A binder for this site on the glutaredoxin from Atlauavirus had to reconcile different kinds of chemistry. Helices presented nonpolar side chains ringed by lysines, and beside them lay a more polar stretch with an exposed histidine and basic loop residues. The problem was to cover the nonpolar surface without leaving the neighbouring charges and hydrogen-bonding groups buried and unpaired. Every structure and outcome described here was computed, and none came from a measurement.

Target sequence: MYTLYSKLNCSHCKAIENVFDLKNIPYTKKTLGLDFTKVEFMEQFGRTTFPRVVSNEGVVLGGASETVKILKEQGIL

Starting antibody Fv: VH: QVQLVQSGAEVKKPGASVKVSCKVSGYSLSDFNIHWVRQAPGKGLEWMGGFYDYIEGPIYAQKFQGRVTMTEDTSTDTAYMELSSLRSEDTAVYYCATLVVNEYPDGDSAPWGQGTLVTVSS VL: QSVVTQPPSVSAAPGQKVTISCSGSSSDVRYFLMSWYQQLPGTAPKLLIYDNNKRLSGIPDRFSGSKSGTSATLGITGLQTGDEADYYCGTFDIFENADVFGGGTKLTVL

This is the structural model for those sequences.
């Protein structure tokens, strides 16, 4: 199970969500302004971009492209 | 209603640079991710690069890496694309555009600018 | 190396239906969200369809989109002479972290 840190009107967020949905990969989506603040995001991830994907073990996989590359290397995609 | 209004046509010599502007009106530039797409005469659309939410700086298409600079000035709600070391094959109409649908109370939108013709000739 | 390809042209008579394909060059394309754009002569492109099958606000329902595996299709019914344009598919390639367009399809309404 992954945690997707996302925001509204975010193309990379939509892209990784589509990948997770198509492969039936379980995830929880957290949305900026509903589930966390910009300050909380920066405290957890630093100065970086949306989305952020975190594994069940708490490992930050990165953004959309980094995540799908990891999943492909792992044979999940 | 959001509109993207671009600067006028330009004629350049090989080796020069061009900087095209794209002004957002109706909404703040910070609400949009501006991308740049060009189209050579009689040819298809070619993505050059663009901005994404909370990314520090733009992402450039590999073909243009090293020749293109995309910037934004939120005080004037204007995005810019600068292409250097121009060659004749850079002759094209250059568009600014949003490639993600923006949802607003008055409707969803994905506007394109009217285009800016850049002609590179000796 | 085009990530997606389109036929260079299609034609049909007024009132007929036409489809325009956008075919992925690799299996990676099965993961992409496809958009469709109309470019009338001398004008900027206009988004018609996004997220494979969603119409942008104000686009007539005679325009439709679909995607199955690595292939996407734009459907246009009740063709009008004003539909004569170039049509492009476009998508974000999540693996290469880049936006891409198909080569375009010229629709002629005879």
């Amino acid at each position: 199970m992954y945690t997707l840190y996302s925001k509204l009107n975010c193309s990379h967020c939509k892209a990784i969500e589509n990948v997770f949905d198509l492969k039936n990969i379980p995830y929880t989506k957290k949305t900026l302004g509903l589930d966390f603040t910009k300050v909380e995001f920066m405290e957890q991830f630093g100065r970086t971009t949306f989305p952020r994907v975190v594994s069940n073990e708490g490992v930050v996989l990165g953004g959309a492209s980094e995540t799908v590359k990891i999943l492909k290397e792992q044979g999940i995609l | 209603q959001v509109q993207l209004v671009q600067s006028g046509a330009e004629v350049k010599k090989p080796g020069a640079s061009v900087k095209v502007s794209c002004k957002v009106s109706g909404y703040s530039l910070s609400d949009f991710n501006i991308h740049w797409v060009r189209q050579a005469p009689g040819k298809g659309l070619e993505w050059m690069g663009g901005f994404y939410d909370y990314i520090e700086g733009p992402i450039y298409a590999q073909k243009f890496q090293g020749r293109v600079t995309m910037t934004e000035d939120t005080s004037t709600d204007t995005a810019y694309m600068e292409l250097s070391s121009l060659r004749s094959e850079d002759t094209a109409v250059y568009y600014c555009a949003t490639l993600v649908v923006n949802e607003y109370p008055d409707g969803d939108s994905a506007p394109w600018g009217q285009g800016t013709l850049v002609t590179v000739s000796s | 190396q085009s990530v997606v390809t389109q036929p260079p042209s299609v034609s049909a008579a007024p009132g007929q239906k036409v489809t325009i394909s956008c075919s992925g060059s690799s299996s990676d394309v099965r993961y992409f969200l496809m958009s469709w754009y109309q470019q009338l002569p001398g004008t900027a492109p206009k988004l018609l369809i996004y997220d494979n099958n969603k119409r942008l606000s104000g686009i007539p329902d005679r325009f439709s989109g679909s995607k199955s595996g690595t292939s996407a299709t734009l459907g246009i019914t009740g063709l009008q002479t004003g539909d004569e344009a170039d049509y492009y598919c476009g998508t974000f390639d999540i693996f290469e972290n880049a936006d891409v367009f198909g080569g375009g399809t010229k629709l002629t309404v005879l």

Binder residues carry the prefix H: for the heavy chain or L: for the light chain, and target residues have none. Numbering is sequential along each chain.

In the starting model, L:Ile94 and L:Phe95 in CDR-L3 covered the helical patch around Val68, while L:Tyr31 and L:Leu33 in CDR-L1 lay along the helix bearing Asn18. CDR-H2 reached His12 and the loops around Lys7 and Thr49. Salt bridges joined H:Asp53 to Lys7, H:Glu56 to Arg47, L:Asp28 to Lys72 and L:Asp51 to Lys14. Each trial was made from the best design so far and compared with it.

Trial 1 put serine in place of H:Pro105, and predicted binding was unchanged. Neither residue made a lasting contact with the target from this position in CDR-H3, so the new hydroxyl apparently had no partner to find. The starting design was retained.

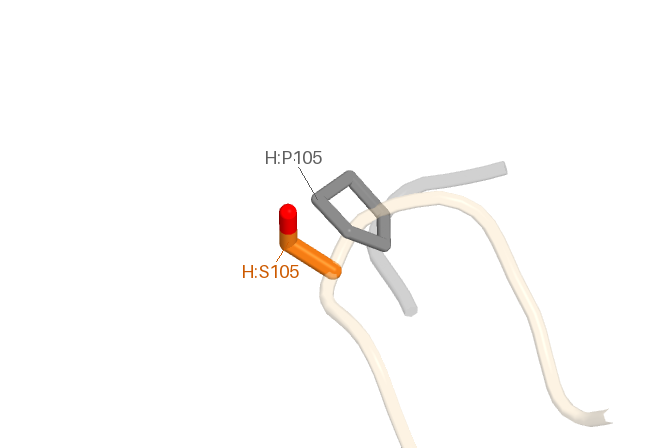
Serine in place of H:Pro105, with the old side chain gray and the new one orange; target residues, otherwise blue, are too distant to appear. Here and below, any dashes link polar atoms that lie close in one sampled model; the text follows the consensus of the predictions, so the two can differ.

With valine in place of H:Tyr54, trial 2 ranked better. The tyrosine had stretched from CDR-H2 across Lys7, Leu32, Lys38 and Phe50. Valine rested against Thr49 instead, and neighbouring H:Ile55 gained a contact with Thr48. The smaller side chain may have let CDR-H2 settle more comfortably against the threonine loop, so a long reach was no guarantee of a good fit. Valine was carried forward.

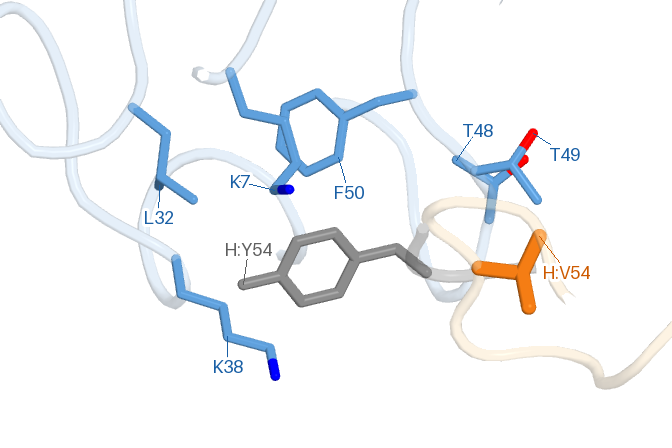
Valine in place of H:Tyr54, shown with Lys7, Leu32, Lys38, Thr48, Thr49 and Phe50.

Trial 3 combined threonine in place of H:Val100 with leucine in place of L:Phe92, for a predicted gain. In CDR-H3, valine had touched Asn9 and Ser11, whereas threonine kept only Asn9. In CDR-L3, packing moved from His12 and Ala15 to Ser11 and His12. L:Asn97 gained a hydrogen bond to His12, while L:Phe95 lost a backbone hydrogen bond to Ser65. Threonine offered a hydroxyl in polar surroundings, and leucine may have left more room around the histidine, but their contributions could not be separated. Both were kept.

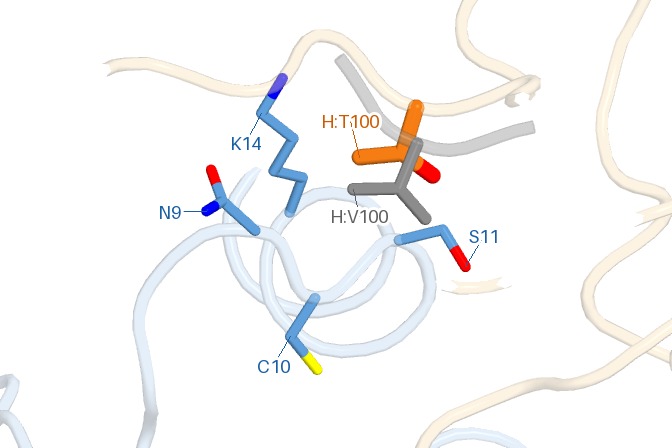
Threonine in place of H:Val100, beside Asn9, Cys10, Ser11 and Lys14.

Alanine in place of H:Ile55 and aspartate in place of L:Asn97 made up trial 4, which scored above the best design so far. Isoleucine and alanine alike only grazed Thr49. In CDR-L3, aspartate preserved the asparagine's hydrogen bond to His12 and added another to Ser65, which lost its backbone hydrogen bond with L:Ile94. A carboxylate accepts hydrogen bonds well and plausibly suited these partners, although trimming the isoleucine might also have helped. The pair went forward together.

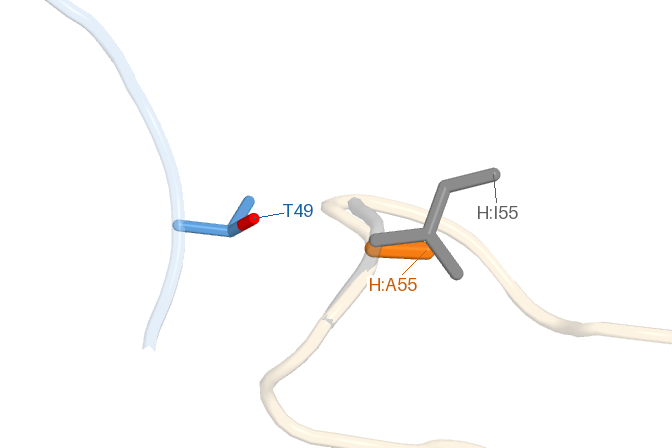
Alanine in place of H:Ile55, next to Thr49.

Trial 5, with aspartate in place of H:Glu56, ranked about the same. Both side chains made only glancing contact with Thr49 in this comparison. Shortening this CDR-H2 residue while preserving its charge seemed to matter little, and glutamate stayed.

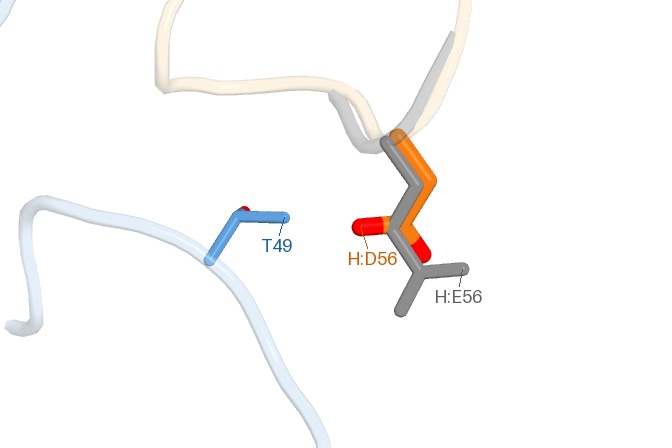
Aspartate in place of H:Glu56, with Thr49 nearby.

Lysine in place of L:Phe95 brought a large predicted loss in trial 6. Phenylalanine had lain against Val68 and Lys72 and made a backbone hydrogen bond to Lys69. Lysine held no stable contact, and adjacent L:Ile94 came away from Ile16 and Val68. The mutation probably both removed a nonpolar cover and set a positive charge among the target's lysines, loosening the loop beyond the mutated position. It was discarded.

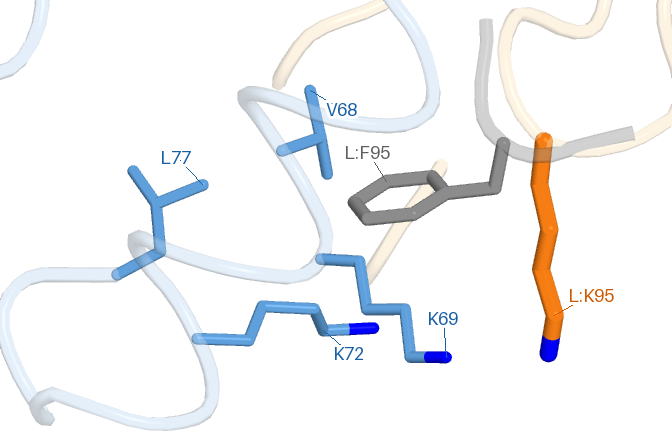
Lysine in place of L:Phe95, shown with Val68, Lys69, Lys72 and Leu77.

Trial 7 introduced histidine in place of H:Val101 and threonine in place of H:Glu103, and scored level with the best design so far. Valine had brushed Asn9, and histidine brushed Asn9 and Lys14. The backbone hydrogen bond from H:103 to Asn9 survived, consistent with an interaction that did not need the glutamate side chain. Neither CDR-H3 mutation was adopted.

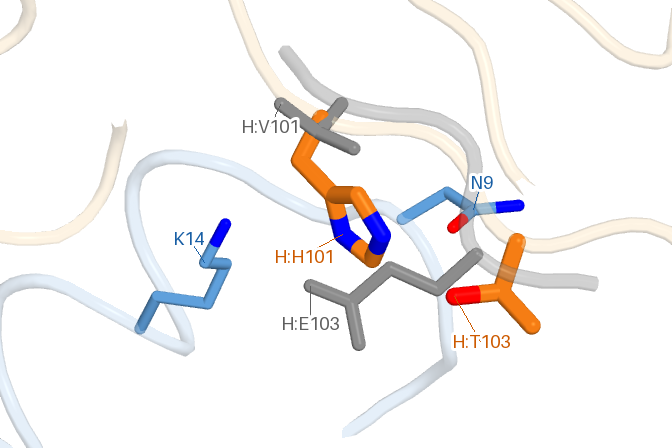
Histidine in place of H:Val101 and threonine in place of H:Glu103, near Asn9 and Lys14.

In trial 8, lysine in place of H:Asn102 and leucine in place of L:Phe95 gave a poorer predicted binder. Lysine still lay against Asn9, as asparagine had, but H:Glu103 lost its backbone hydrogen bond there. Leucine touched Val68 and Lys69 without the ring's contact with Lys72 or the backbone hydrogen bond to Lys69, and L:Ile94 lost Ile16 and Ala64. Nonpolar character alone may not have replaced the ring's shape, though the disturbance in CDR-H3 could also have been responsible. Both mutations were dropped.

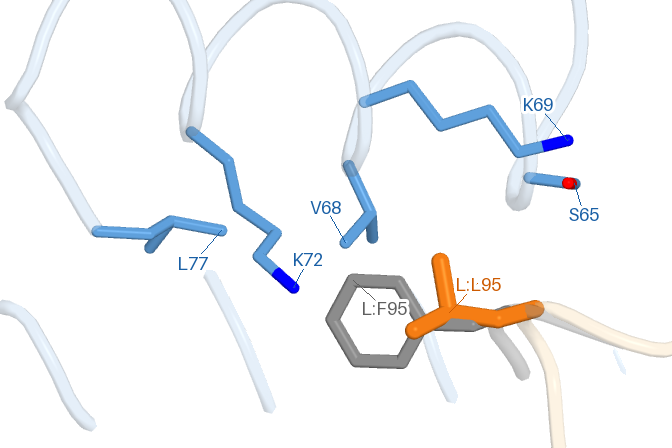
Leucine in place of L:Phe95, among Ser65, Val68, Lys69, Lys72 and Leu77.

Trial 9 put aspartate in place of H:Tyr52, and predicted binding was improved. Both residues sat against His12 from CDR-H2, so the contacts did not explain the difference. A compact acid may have suited the histidine and the generally basic surface better than a bulky ring, but no new salt bridge or hydrogen bond appeared. This became the best design so far.

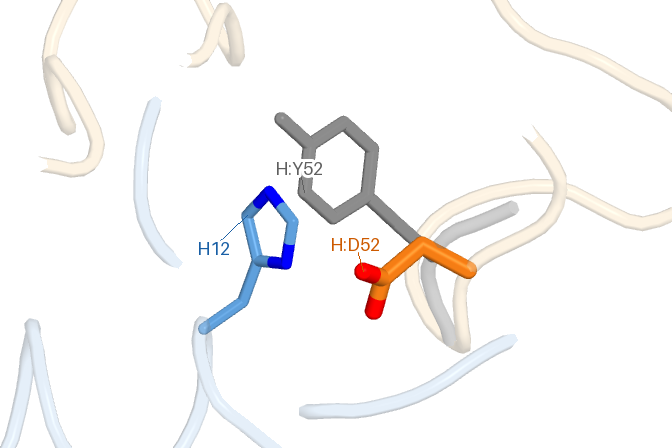
Aspartate in place of H:Tyr52, beside His12.

Histidine in place of H:Val54, together with serine in place of H:Glu56, left predicted binding essentially unchanged in trial 10. Valine by then lay against His12 and made a backbone hydrogen bond to Thr49; histidine kept both interactions and also hydrogen-bonded to His12. Serine gave up glutamate's packing and salt bridge with Arg47 and merely skimmed Thr49. Elsewhere, H:Asp52 lost His12 and L:Ile94 regained its backbone hydrogen bond to Ser65. Gains and losses may have cancelled, and the pair was not retained.

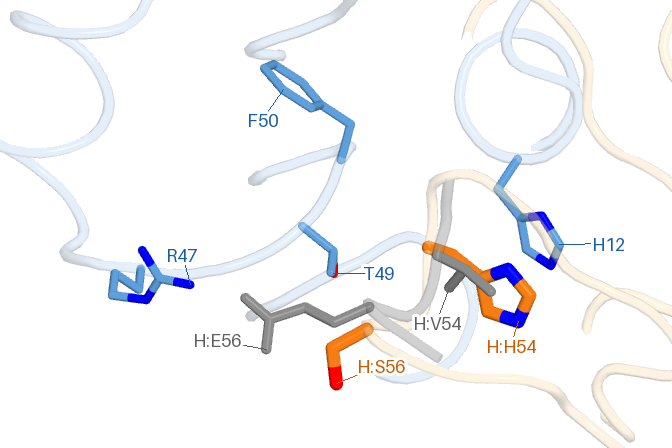
Histidine in place of H:Val54 and serine in place of H:Glu56, with His12, Arg47, Thr49 and Phe50.

Trial 11 carried glycine in place of H:Asp53 and arginine in place of H:Glu103, and ranked worse. The aspartate had nestled against Lys7 and Cys10, with a salt bridge to Lys7 and a hydrogen bond between its backbone and that of Phe50. Glycine scarcely reached Lys7, while arginine lost the backbone hydrogen bond to Asn9. New contacts from H:Asn33 to the Asn9 backbone, H:Thr100 to Ser11 and L:Ile94 to Ser65 evidently did not compensate. Both mutations made the binder less negative against a basic site, so either could have contributed, and neither was kept.

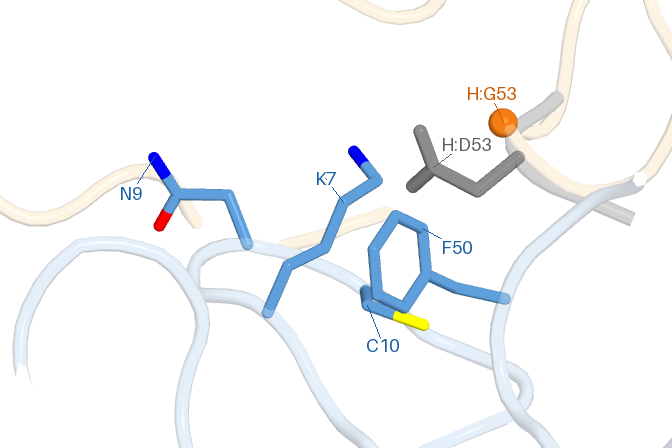
Glycine in place of H:Asp53, shown with Lys7, Asn9, Cys10 and Phe50.

Tryptophan in place of H:Asp53, the sole mutation in trial 12, scored far below the best design so far. The indole still leaned on Lys7, but the salt bridge, the Cys10 contact and the backbone pairing with Phe50 were gone. H:Asp52 also lost His12, although L:Ile94 recovered its backbone hydrogen bond to Ser65. This isolated H:53 as a sensitive position, probably because a small acid could pair with the lysine while letting the backbones approach. Aspartate stayed.

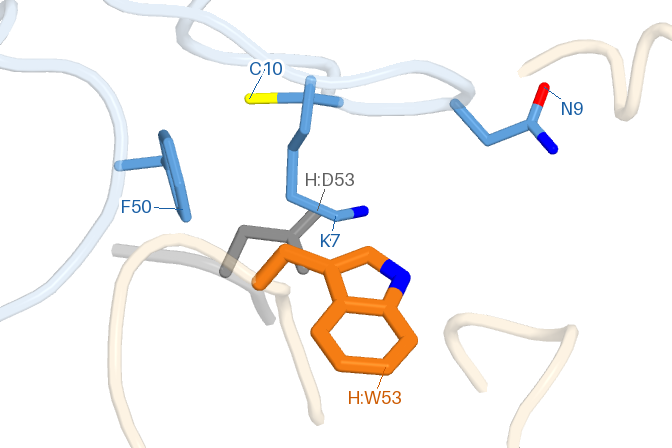
Tryptophan in place of H:Asp53, among Lys7, Asn9, Cys10 and Phe50.

Trial 13 paired glutamine in place of L:Asp51 with histidine in place of L:Ile94, and predicted binding was sharply reduced. In CDR-L2, the salt bridge to Lys14 dwindled to a faint touch from the neutral amide. Isoleucine had fitted among Ala15, Ile16, Ala64 and Val68, whereas the more polar histidine reached only Ala15, and L:Phe95 lost its backbone hydrogen bond to Lys69. A charge pair and nonpolar packing disappeared together, so the cost could not be assigned to either alone. The variant was set aside.

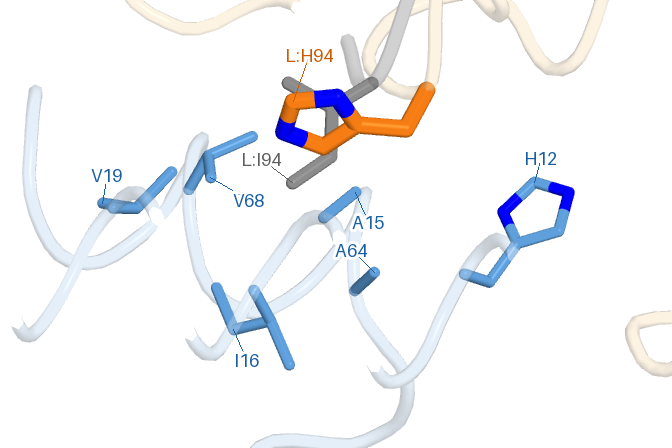
Histidine in place of L:Ile94, with His12, Ala15, Ile16, Val19, Ala64 and Val68.

With tryptophan in place of L:Ile94, trial 14 ranked far worse. Isoleucine had bridged the helices bearing Ile16 and Val68, but the variant could not be placed reliably on the target, leaving its contacts unknown. The likeliest reading was that the indole was too large for this recess, however hydrophobic it was. Isoleucine was retained.

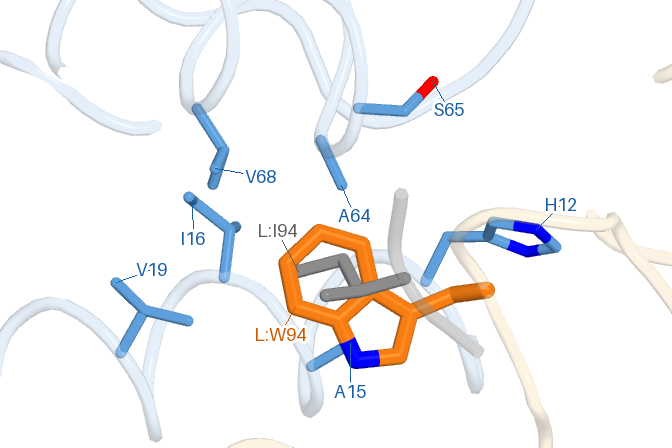
Tryptophan in place of L:Ile94, shown with His12, Ala15, Ile16, Val19, Ala64, Ser65 and Val68.

Glycine in place of H:Tyr104 and aspartate in place of L:Tyr31 produced a much poorer predicted binder in trial 15. L:Tyr31 had covered Val19, Lys23 and Leu77 and made a backbone hydrogen bond to Asn18, while H:Tyr104 had no consistent target contact. The variant's binding arrangement was uncertain. Aspartate would be a poor cover for valine and leucine, even with a lysine nearby, but glycine might also have loosened CDR-H3. Both tyrosines stayed.

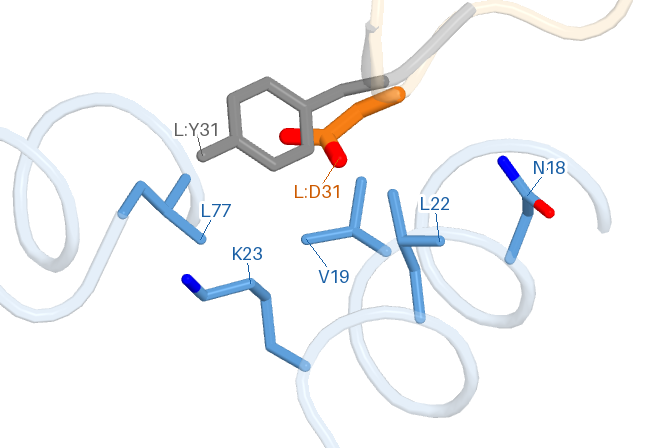
Aspartate in place of L:Tyr31, overlaid on the earlier design's pose, with Asn18, Val19, Leu22, Lys23 and Leu77.

Trial 16 joined asparagine in place of H:Asp53 to isoleucine in place of L:Phe95, at a large predicted loss. Asparagine touched Thr49 instead of Lys7, Cys10 and Phe50, and the surrounding contacts shifted. H:Val54 left His12 and Thr49 for Lys7, H:Glu56 traded its Arg47 salt bridge for packing against Thr49, and H:Asn33 bonded to the Asn9 backbone. Isoleucine kept Val68 but lost Lys72 and Leu77, and its backbone hydrogen bond went to Ser65 instead of Lys69. Seemingly mild mutations thus disturbed both CDR-H2 and CDR-L3, with the share of each unresolved. Neither went forward.

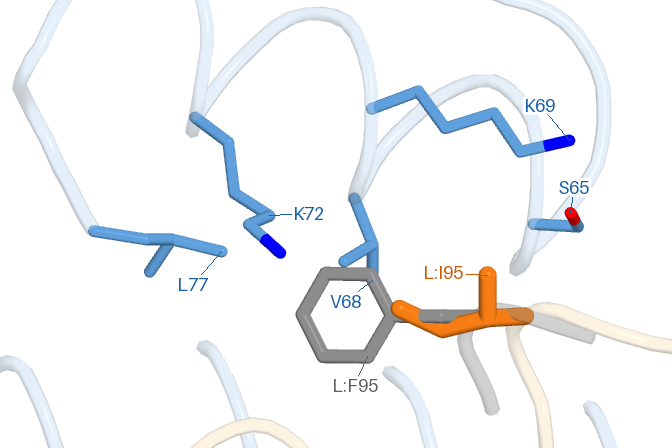
Isoleucine in place of L:Phe95, beside Ser65, Val68, Lys69, Lys72 and Leu77.

In trial 17, histidine in place of L:Leu33 scored far below the best design so far. Leucine had rested on Lys14 and Asn18, and no dependable model of the new complex emerged for comparison. A rigid, polar ring may have fitted badly where leucine could lie along the lysine's hydrocarbon stem. The mutation was discarded.

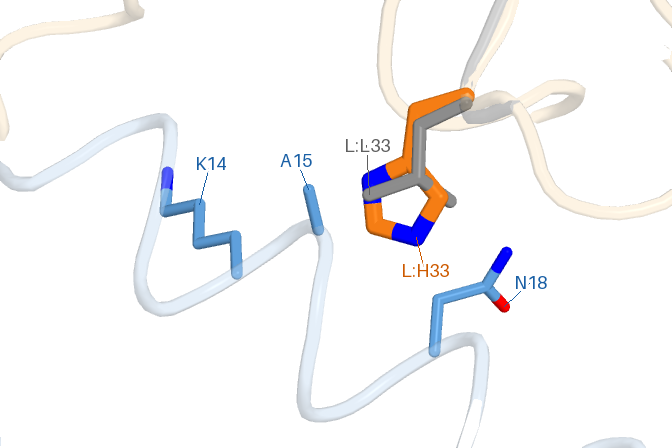
Histidine in place of L:Leu33, near Lys14, Ala15 and Asn18.

The best design overall came from trial 9. Its heavy chain carried aspartate in place of H:Tyr52, valine in place of H:Tyr54, alanine in place of H:Ile55 and threonine in place of H:Val100. Its light chain carried leucine in place of L:Phe92 and aspartate in place of L:Asn97. It ranked far better than the start, and its interface was predicted with confidence.

Final sequence: VH: QVQLVQSGAEVKKPGASVKVSCKVSGYSLSDFNIHWVRQAPGKGLEWMGGFDDVAEGPIYAQKFQGRVTMTEDTSTDTAYMELSSLRSEDTAVYYCATLTVNEYPDGDSAPWGQGTLVTVSS VL: QSVVTQPPSVSAAPGQKVTISCSGSSSDVRYFLMSWYQQLPGTAPKLLIYDNNKRLSGIPDRFSGSKSGTSATLGITGLQTGDEADYYCGTLDIFEDADVFGGGTKLTVL

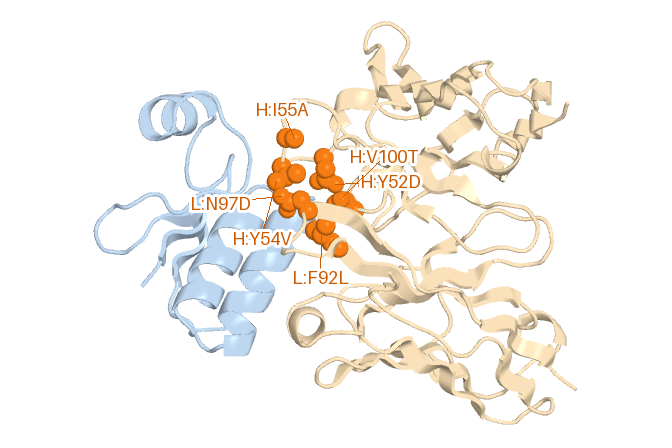
The whole final complex, with the target pale blue, the binder pale orange and the side chains that differ from the start as orange spheres.

Against the helices, the predictions favored closely fitted nonpolar side chains: isoleucine at L:94 between Ile16 and Val68, phenylalanine at L:95 across Val68, Lys72 and Leu77, and leucine at L:33 against Lys14 and Asn18. Tyrosine at L:31 extended this cover, although it was tested only in a paired mutation. Around that core they favored acids, most clearly H:Asp53 at Lys7. L:Asp51 and L:Asp28 also met lysines, but the former was never mutated alone and the latter not at all.

Near His12 and its neighbours, the preferred side chains were compact: aspartate at H:52 and valine at H:54, with support from paired mutations for leucine at L:92, threonine at H:100 and aspartate at L:97. In the final model, that threonine hydrogen-bonded to Ser11 and L:Asp97 to Ser65. H:56, H:101 and H:105 tolerated the mutations tried. The predictions argued against tryptophan at H:53 or L:94, a positive charge at L:95 and histidine at L:33, and, less directly, against neutralising the acids facing Lys7 and Lys14 or exchanging the L:95 ring for a smaller aliphatic side chain.